Substitutions in a nanobody against a maleylpyruvate isomerase domain

The target is mycothiol-dependent maleylpyruvate isomerase metal-binding domain-containing protein.

Target sequence: MSNLSAERSRQALTEHTRRLAEAAGAAEPDAPVPTCPGWTVADLVAHVGQTQHWVADIVEHRIADPSQLPTEMAEVPTDASAWPAWLVDGGARVVAAFDDAALVEPVFNAAGDDRTGGVFWLQSQLNEAVIHGYDAAAAAVGDIAVDFDIDADVAAELITNHLAMLTSPTWAALRPESAMAVGGAGESLHWHADDLDASGEWLIERGTDGATWQPGHGTADATVRGPAGVLLLILTRRLPLSAVSPDVVRLDGDAELVGHWVANTAHIAD

Starting nanobody, numbered sequentially: DVQLQASGGGSVQAGGSLRLSCVASQNVIGLNLLGWYRQVPGSQRERVALIRFGVINYAGSVEGRFTISRDNAKNSIYLQMNNLKPEDSAVYYCRAEIRRDYWGQGTQVTVSS

Here is the predicted structure of the unmutated complex.
């Protein structure tokens, strides 16, 4: 369920990897990452770079069997001055791995849903670059609230990916308490990206068997409306709704429902 | 520094169940590697169940019987062990890897015939 072309996804991944590398290089290695409590910039760099090489290994070798997933991590450069180039090089490796064949041939899909593994990993790596790019920018400034431009089409794709992952079999198996917390009696949420045409809306329903979602407009118990990039950062708990001007993001309806959703579904340092 | 505290071990008859817990002192759940190893005296530690970049891998000898899970709000991972066999007897260690390896102190599991 991707609305972003593979070419656009590769371009965005390249761009956001470059921005992440620059921000990480501008931050002190031992500086805390305010959006990822307990992490330093060194931890963030290690995570992003090792994930790049691990995913590239999976895709390059068409690993479809989870028992054959790589068991070793790429070595992180000991000299922090090498980190920006290492991250850019890792991003280039990932982008090159996602050729058209990789997107259709069998590759392990960690979500366990109907996407091909190549599509899953491309979307996953784009998410890593964008969200951890925000984390790096926050660390460089020393504040959880930083100006960070995310193109609306990219942000919408990542909101869709976020919801697809949260409703995937792998999420429920790994995080049963979170899966239970998002079930309900039919409560509904509407997220509306107001800088997009038709593709910027998502409806969520909290059913007795867990949460479901679909694209599109509808009436809901709560609606959160604003630019797609800001909605993405709220949904991933990088930016609290309370830190955003009501002129930028408007909440109509049940605020406690929105708070509960974000608290139980956001990926902090994941 | 990260501290890992493992608990939940004990003695059980074959066919029984136990649930292990590992609590981290700070938010390291979901980084690069988290999971469980086990060790019998005189042997090397062996992998039991790992979460690596969000992907679960089980050792073949425990697949279908053991389930790893996590609770990010409590900085915890768990190992539900069902249909236990005497060969599952070991000290079970939790592990986290960020830039360094961090290991819990171990919790003993003893399965009697």
């Amino acid at each position: 369920m991707s609305n972003l072309s593979a070419e656009r996804s590769r371009q965005a991944l390249t761009e956001h990897t470059r921005r992440l590398a620059e921000a990480a290089g501008a931050a002190e290695p031992d500086a805390p990452v305010p959006t990822c409590p307990g992490w330093t910039v060194a931890d963030l760099v290690a995570h992003v770079g090792q994930t790049q090489h691990w995913v590239a290994d999976i895709v390059e070798h068409r690993i479809a069997d989870p028992s054959q997933l790589p068991t070793e991590m790429a070595e992180v450069p000991t000299d922090a001055s090498a980190w920006p180039a290492w991250l850019v090089d890792g991003g280039a490796r990932v982008v090159a791995a996602f050729d058209d064949a990789a997107l259709v041939e069998p590759v392990f899909n960690a979500a366990g849903d109907d996407r091909t593994g190549g599509v899953f990993w491309l979307q996953s790596q784009l998410n890593e670059a964008v969200i951890h790019g925000y984390d790096a920018a926050a660390a460089a400034v020393g504040d959880i609230a930083v100006d960070f431009d995310i193109d609306a089409d990219v942000a919408a794709e990542l909101i869709t990916n976020h919801l697809a992952m949260l409703t995937s079999p792998t999420w429920a198996a790994l995080r049963p308490e979170s899966a239970m917390a998002v079930g309900g009696a039919g409560e509904s949420l509407h997220w509306h990206a107001d800088d997009l045409d038709a593709s910027g809306e998502w409806l969520i329903e909290r059913g007795t068997d867990g949460a479901t979602w679909q694209p599109g407009h509808g009436t809901a118990d709560a609606t959160v409306r604003g630019p797609a990039g800001v909605l993405l950062l709220i949904l991933t708990r990088r930016l609290p709704l309370s830190a955003v001007s009501p002129d930028v993001v408007r909440l109509d309806g049940d605020a406690e429902l929105v708070g509960h959703w974000v608290a139980n579904t956001a990926h902090i340092a994941d | 520094d990260v501290q890992l505290q493992a608990s939940g071990g004990g003695s059980v008859q074959a066919g029984g169940s136990l649930r292990l817990s590992c609590v981290a002192s700070q938010n390291v759940i979901g980084l690069n590697l988290l999971g469980w190893y086990r060790q019998v005296p005189g042997s090397q530690r062996e992998r039991v169940a790992l979460i690596r970049f969000g992907v679960i891998n089980y050792a073949g000898s425990v697949e279908g019987r053991f389930t790893i899970s996590r609770d990010n709000a409590k900085n915890s991972i768990y190992l539900q062990m069902n249909n236990l066999k005497p060969e599952d007897s070991a000290v079970y260690y939790c592990r986290a890897e960020i830039r360094r390896d961090y290991w819990g102190q171990g919790t003993q599991v003893t399965v009697s015939s």

All structures and binding changes here are computed predictions, not laboratory measurements.

Trial 1. Should I expect I to F at position 29 and I to K at position 98 to boost binding? Prediction: No, expect about the same. In CDR1, F29 reaches target R175, H267 and D270, where isoleucine only grazed A269. In CDR3, K98 adds a salt bridge to target D43 and a hydrogen bond to the G38 backbone. Lost contacts, including binder L31 with target W39, may offset these gains. The starting design remains the reference.

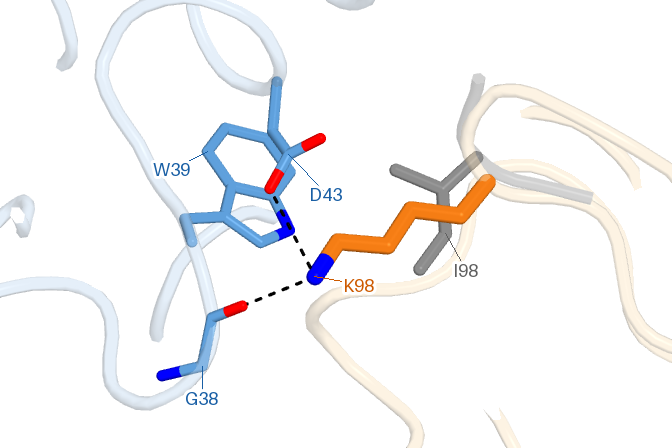
I to K at position 98 beside target G38, W39 and D43, with the old side chain gray, the new orange and target residues blue. In every panel, a dashed line is a polar contact in that particular model; a bond that most other predictions lack is treated as absent in the text.

Trial 2. Statement: F to Y at position 53 and V to T at position 55 would impair recognition of the target. True? Prediction: True, recognition would be impaired. The variant cannot be placed reliably. In the reference, these CDR2 residues flank target W54, with F53 also against H47, Q50, T51 and M73. Added hydroxyl groups may be costly to bury here. Neither substitution is kept.

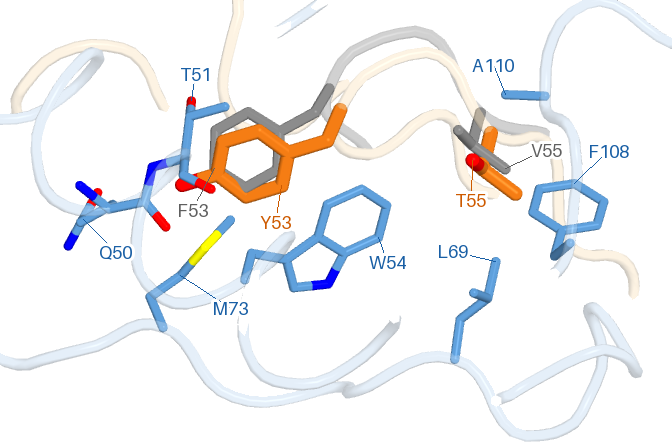
F to Y at position 53 and V to T at position 55, overlaid on the reference pose near target W54, M73 and F108.

Trial 3. If you tried G to I at position 30, L to I at position 31 and I to P at position 98, what would you anticipate for binding? Prediction: A decline. The model finds no dependable pose. Originally, binder L31 rests on target W39, I98 rests on D43, and G30 skims A269 and D270. Branched side chains and proline could restrict the loops' shapes. The reference stands.

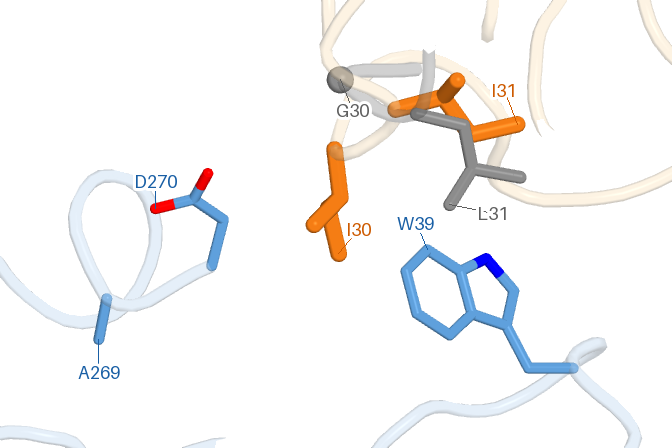
G to I at position 30 and L to I at position 31, with target W39, A269 and D270.

Trial 4. Should I expect G to S at position 30 and R to M at position 52 to boost binding? Prediction: Yes, a large boost is likely. In CDR2, M52 gives up arginine's hydrogen bond to the target T71 backbone but lies against W54, P70 and T71. Binder L50 also reaches target T71, while S30 makes no consistent contact. An uncharged side chain plausibly suits this largely nonpolar patch, though the two effects cannot be separated. This variant becomes the reference.

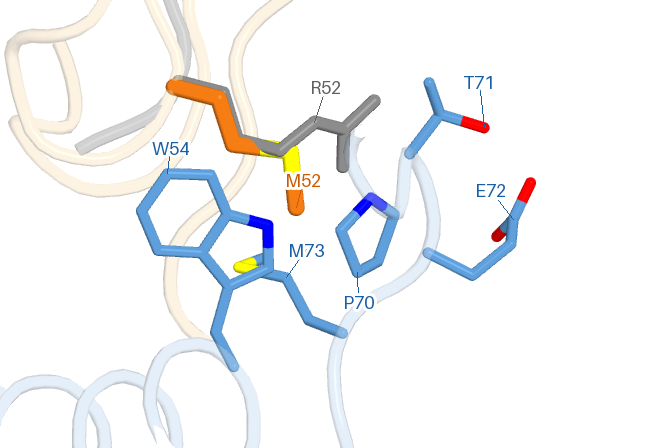
R to M at position 52, with target W54, P70, T71 and M73.

Trial 5. Statement: I to S at position 29 and M to I at position 52 would impair recognition. True? Prediction: Not true; recognition would improve. Binder I52 keeps target W54 and T71 but leaves P70, and binder R95 gains a hydrogen bond to the T71 backbone. S29 only brushes target D270, where isoleucine had no stable contact. Removing an unused hydrophobic side chain may help, but the contacts offer no clear explanation. Both substitutions enter the reference.

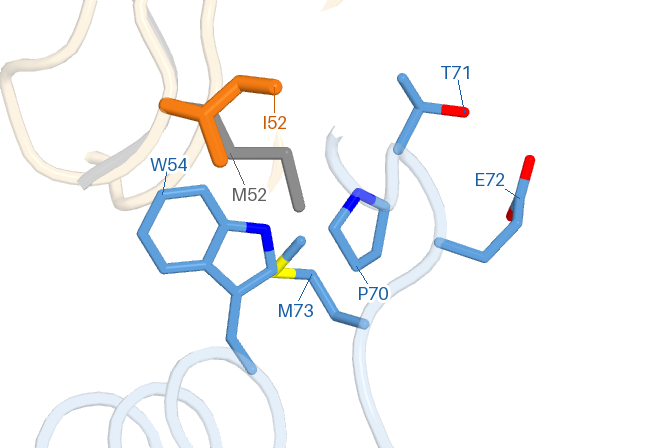
M to I at position 52, with target W54, P70, T71 and M73.

Trial 6. What would you anticipate for binding from E to Q at position 97, I to G at position 98 and R to V at position 99? Prediction: An improvement. Binder Q97 still touches target M73. G98 trades packing on target D43 for a backbone hydrogen bond to Q50, and V99 stays against A42 and A46 without arginine's salt bridge to D43. Binder S29 now hydrogen bonds to target W39, and S30 meets D43. A less bulky CDR3 may let both loops settle against the target. All three substitutions join the reference.

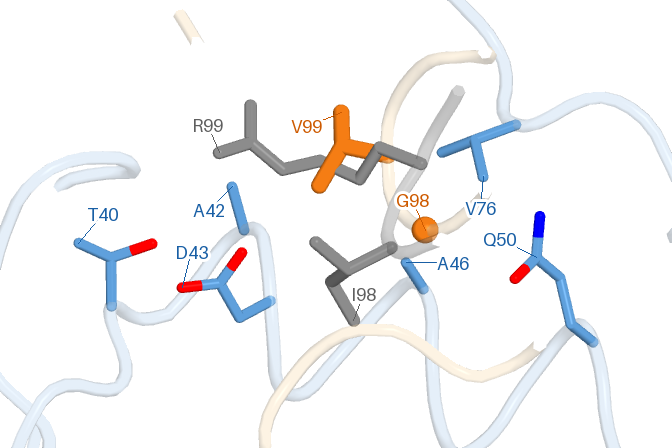
R to V at position 99 and I to G at position 98, with target A42, D43, A46 and Q50.

Trial 7. Should I expect L to M at position 31 and N to L at position 57 to boost binding? Prediction: No, expect little change. Neither residue at binder position 31 holds a target contact. In CDR2, L57 exchanges asparagine's hydrogen bond to the target P66 backbone for nonpolar contact with L69, possibly an even trade. The reference is unchanged.

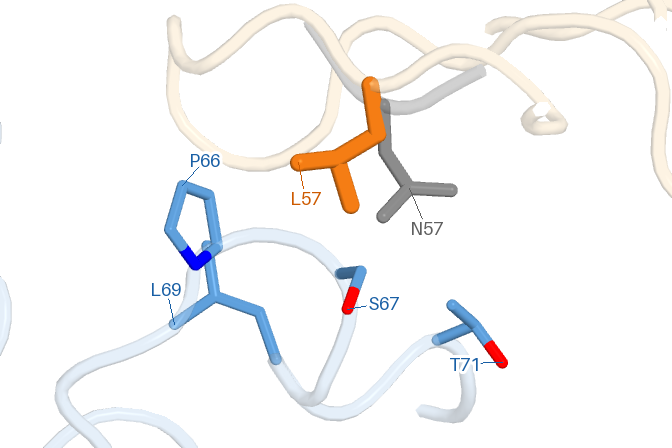
N to L at position 57, with target P66, S67, L69 and T71.

Trial 8. Statement: L to I at position 50, V to T at position 55 and N to R at position 57 would impair recognition. True? Prediction: True, recognition would be severely impaired. Binder I50 retains target T71, T55 retains W54 and F108, and R57 bonds to the backbone of S67 and L69 instead of P66. However, binder F53 loses target H47 and V99 loses A46. A polar threonine against aromatic rings may be unfavorable, though the contacts hardly explain so large a drop. The variant is discarded.

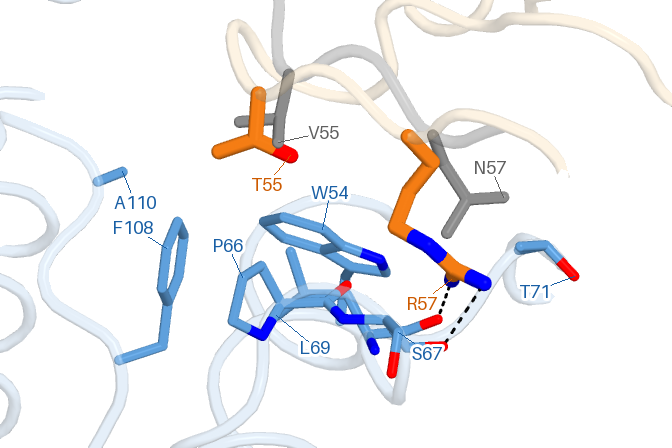
N to R at position 57 and V to T at position 55, with target W54, P66, S67, L69 and F108.

Trial 9. If you tried I to L at position 52 and F to S at position 53, how would binding fare? Prediction: A steep decline. No trustworthy pose emerges. In the reference, binder I52 and F53 together cover target W54 and M73. Leucine preserves hydrophobic character, whereas serine removes the ring lying along the target's H47 to W54 helix, making it the likelier cause. The reference stays.

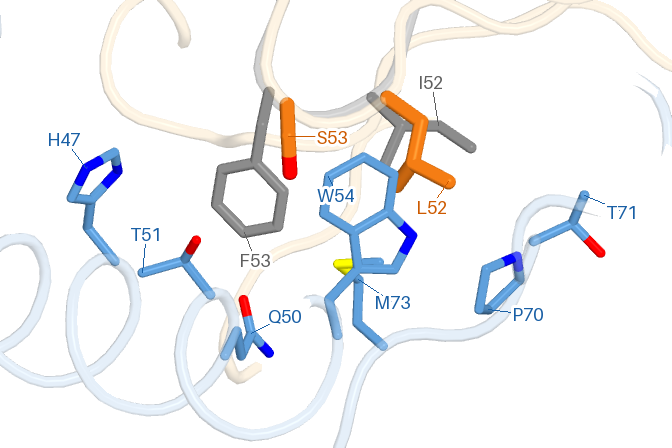
F to S at position 53 and I to L at position 52, overlaid on the reference pose near target H47, W54 and M73.

Trial 10. Should I expect N to K at position 27, S to D at position 29 and N to I at position 32 to boost binding? Prediction: No, expect a sharp decline. The variant's placement is uncertain. All three original CDR1 residues form hydrogen bonds: N27 to the target P37 backbone, S29 to W39, and N32 to H47 and Q50. Isoleucine's side chain cannot make such bonds, and the new charges may fit poorly. None is kept.

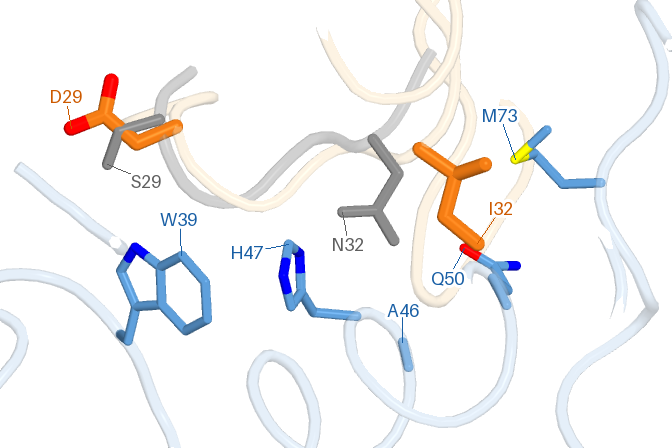
N to I at position 32 and S to D at position 29, overlaid on the reference pose near target W39, H47 and Q50.

Trial 11. Statement: V to L at position 55 and G to H at position 98 would impair recognition. True? Prediction: True, recognition would suffer. Binder L55 touches target A110 instead of W54 and F108. H98 keeps the backbone bond to target Q50 and adds contacts with D43 and A46, but binder V99 loses A42 and A46. The larger side chains may disturb the existing fit. The reference holds.

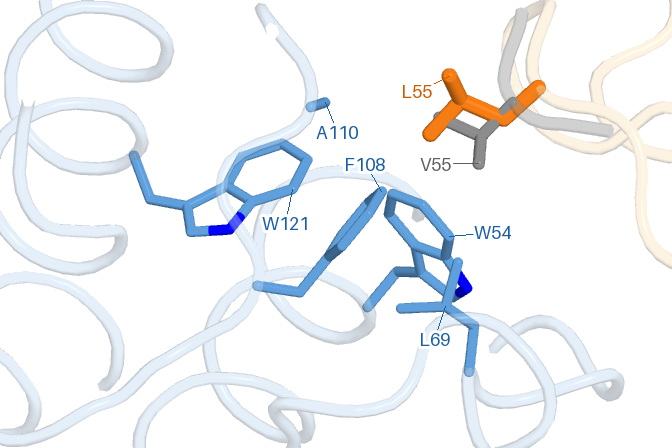
V to L at position 55, with target W54, F108 and A110.

Trial 12. What would you anticipate for binding from N to D at position 32, L to P at position 50 and I to V at position 52? Prediction: A large decline. Binder D32 still bonds to target H47 but not Q50, perhaps because aspartate lacks asparagine's hydrogen-donating amide. P50 scarcely reaches target T71, and V52 misses M73. Binder S29 also loses its bond to target W39. Any of these losses could contribute, and the variant is dropped.

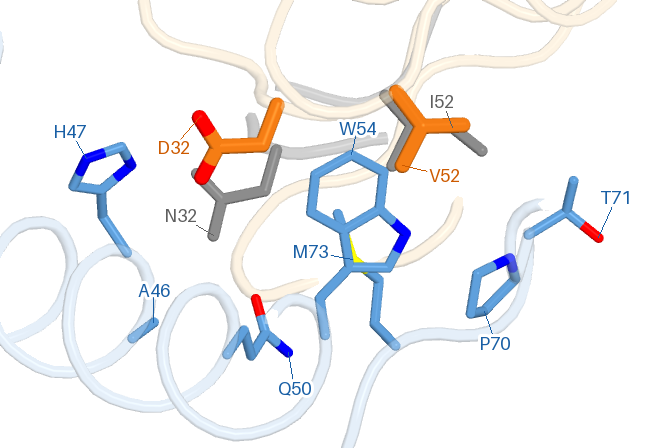
I to V at position 52 and N to D at position 32, with target H47, Q50, W54 and M73.

Trial 13. Should I expect S to E at position 30 and Q to L at position 97 to boost binding? Prediction: No, expect a major decline. Binder E30 leaves target D43 for H47 and D270, and the bond from binder S29 to target W39 disappears. L97 hardly meets target M73, which binder L33 and I52 also lose. A longer, acidic side chain near target aspartates may shift the binder. The reference is retained.

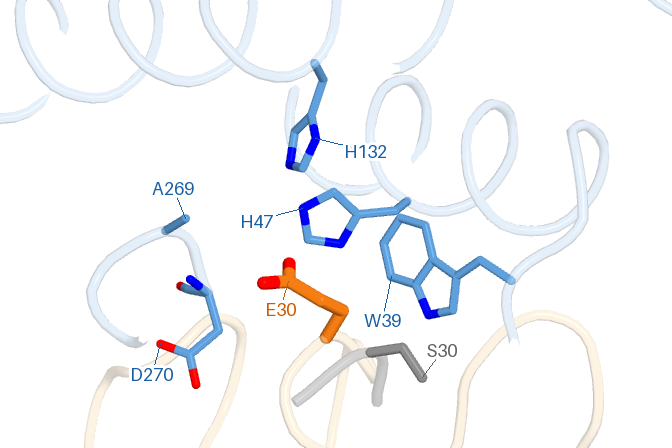
S to E at position 30, with the reference overlaid on the new pose near target W39, H47 and D270.

Trial 14. Statement: V to Y at position 55 and G to T at position 98 would impair recognition. True? Prediction: True, recognition would weaken. Binder Y55 keeps target W54 but swaps F108 for A110 and W121. T98 preserves the backbone bond to target Q50, while binder V99 exchanges A46 for V76 and N57 loses its bond to P66. Added bulk again seems unhelpful at these positions. Neither substitution carries forward.

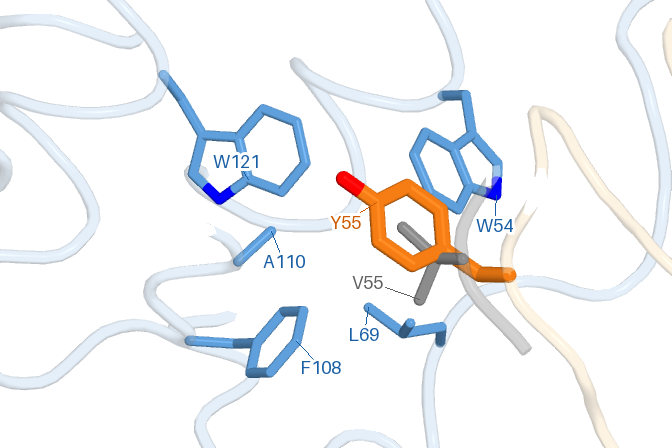
V to Y at position 55, with target W54, F108, A110 and W121.

Trial 15. If you tried S to Q at position 30 and F to T at position 53, what would happen to binding? Prediction: A decline. Binder Q30 touches target W39 and D43 just as serine does. T53 retains only target W54, losing H47, Q50, T51 and M73, so the missing ring is the more plausible cause. The reference remains.

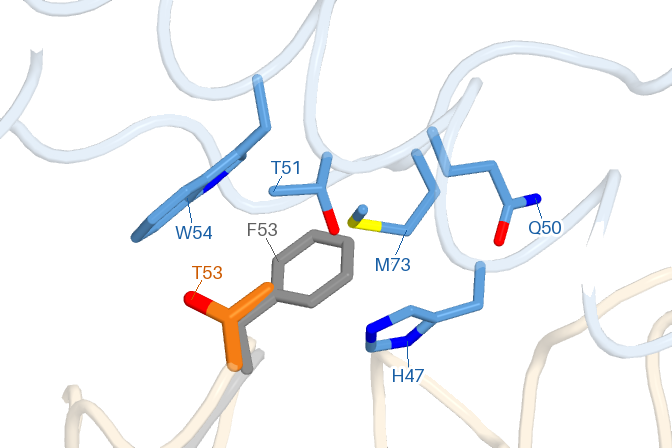
F to T at position 53, with target H47, Q50, T51, W54 and M73.

The best design is the trial 6 variant, carrying S29, S30, I52, Q97, G98 and V99. It has a confidently modelled interface and is predicted to bind far better than the starting nanobody.

Final sequence: DVQLQASGGGSVQAGGSLRLSCVASQNVSSLNLLGWYRQVPGSQRERVALIIFGVINYAGSVEGRFTISRDNAKNSIYLQMNNLKPEDSAVYYCRAQGVRDYWGQGTQVTVSS

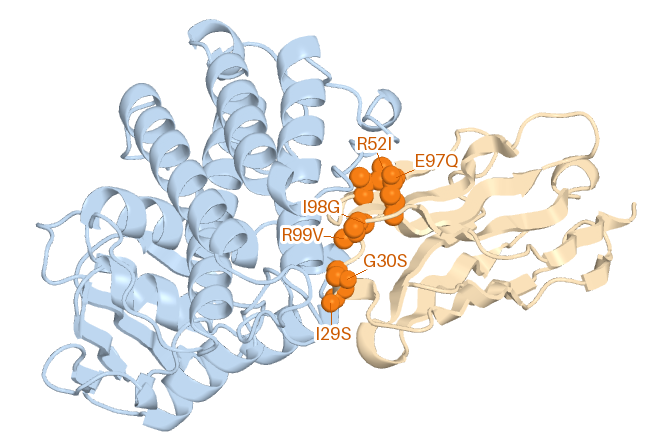
The final complex, with the target pale blue, the binder pale orange and side chains that differ from the start as orange spheres.

Since no substitution was tested alone, preferences at single positions are inferences. The predictions favor a hydrophobic CDR2 around target W54, T71 and M73: leucine at binder position 50, isoleucine at 52, phenylalanine at 53, and valine at 55, which also reaches target F108. They favor small polar residues in CDR1, with S29 and S30 by target W39, N27 bonding to the P37 backbone, and N32 bonding to H47 and Q50. In CDR3 they favor Q97 against target M73, G98 bonding through its backbone to Q50, and V99 against A42 and A46. Binder positions 31 and 57 appear to tolerate methionine and leucine, respectively.

The predictions argue against replacing binder F53 or N32, putting polar or larger residues at 55, enlarging S30 or G98, and introducing proline at 50 or 98. A salt bridge to target D43 appears dispensable.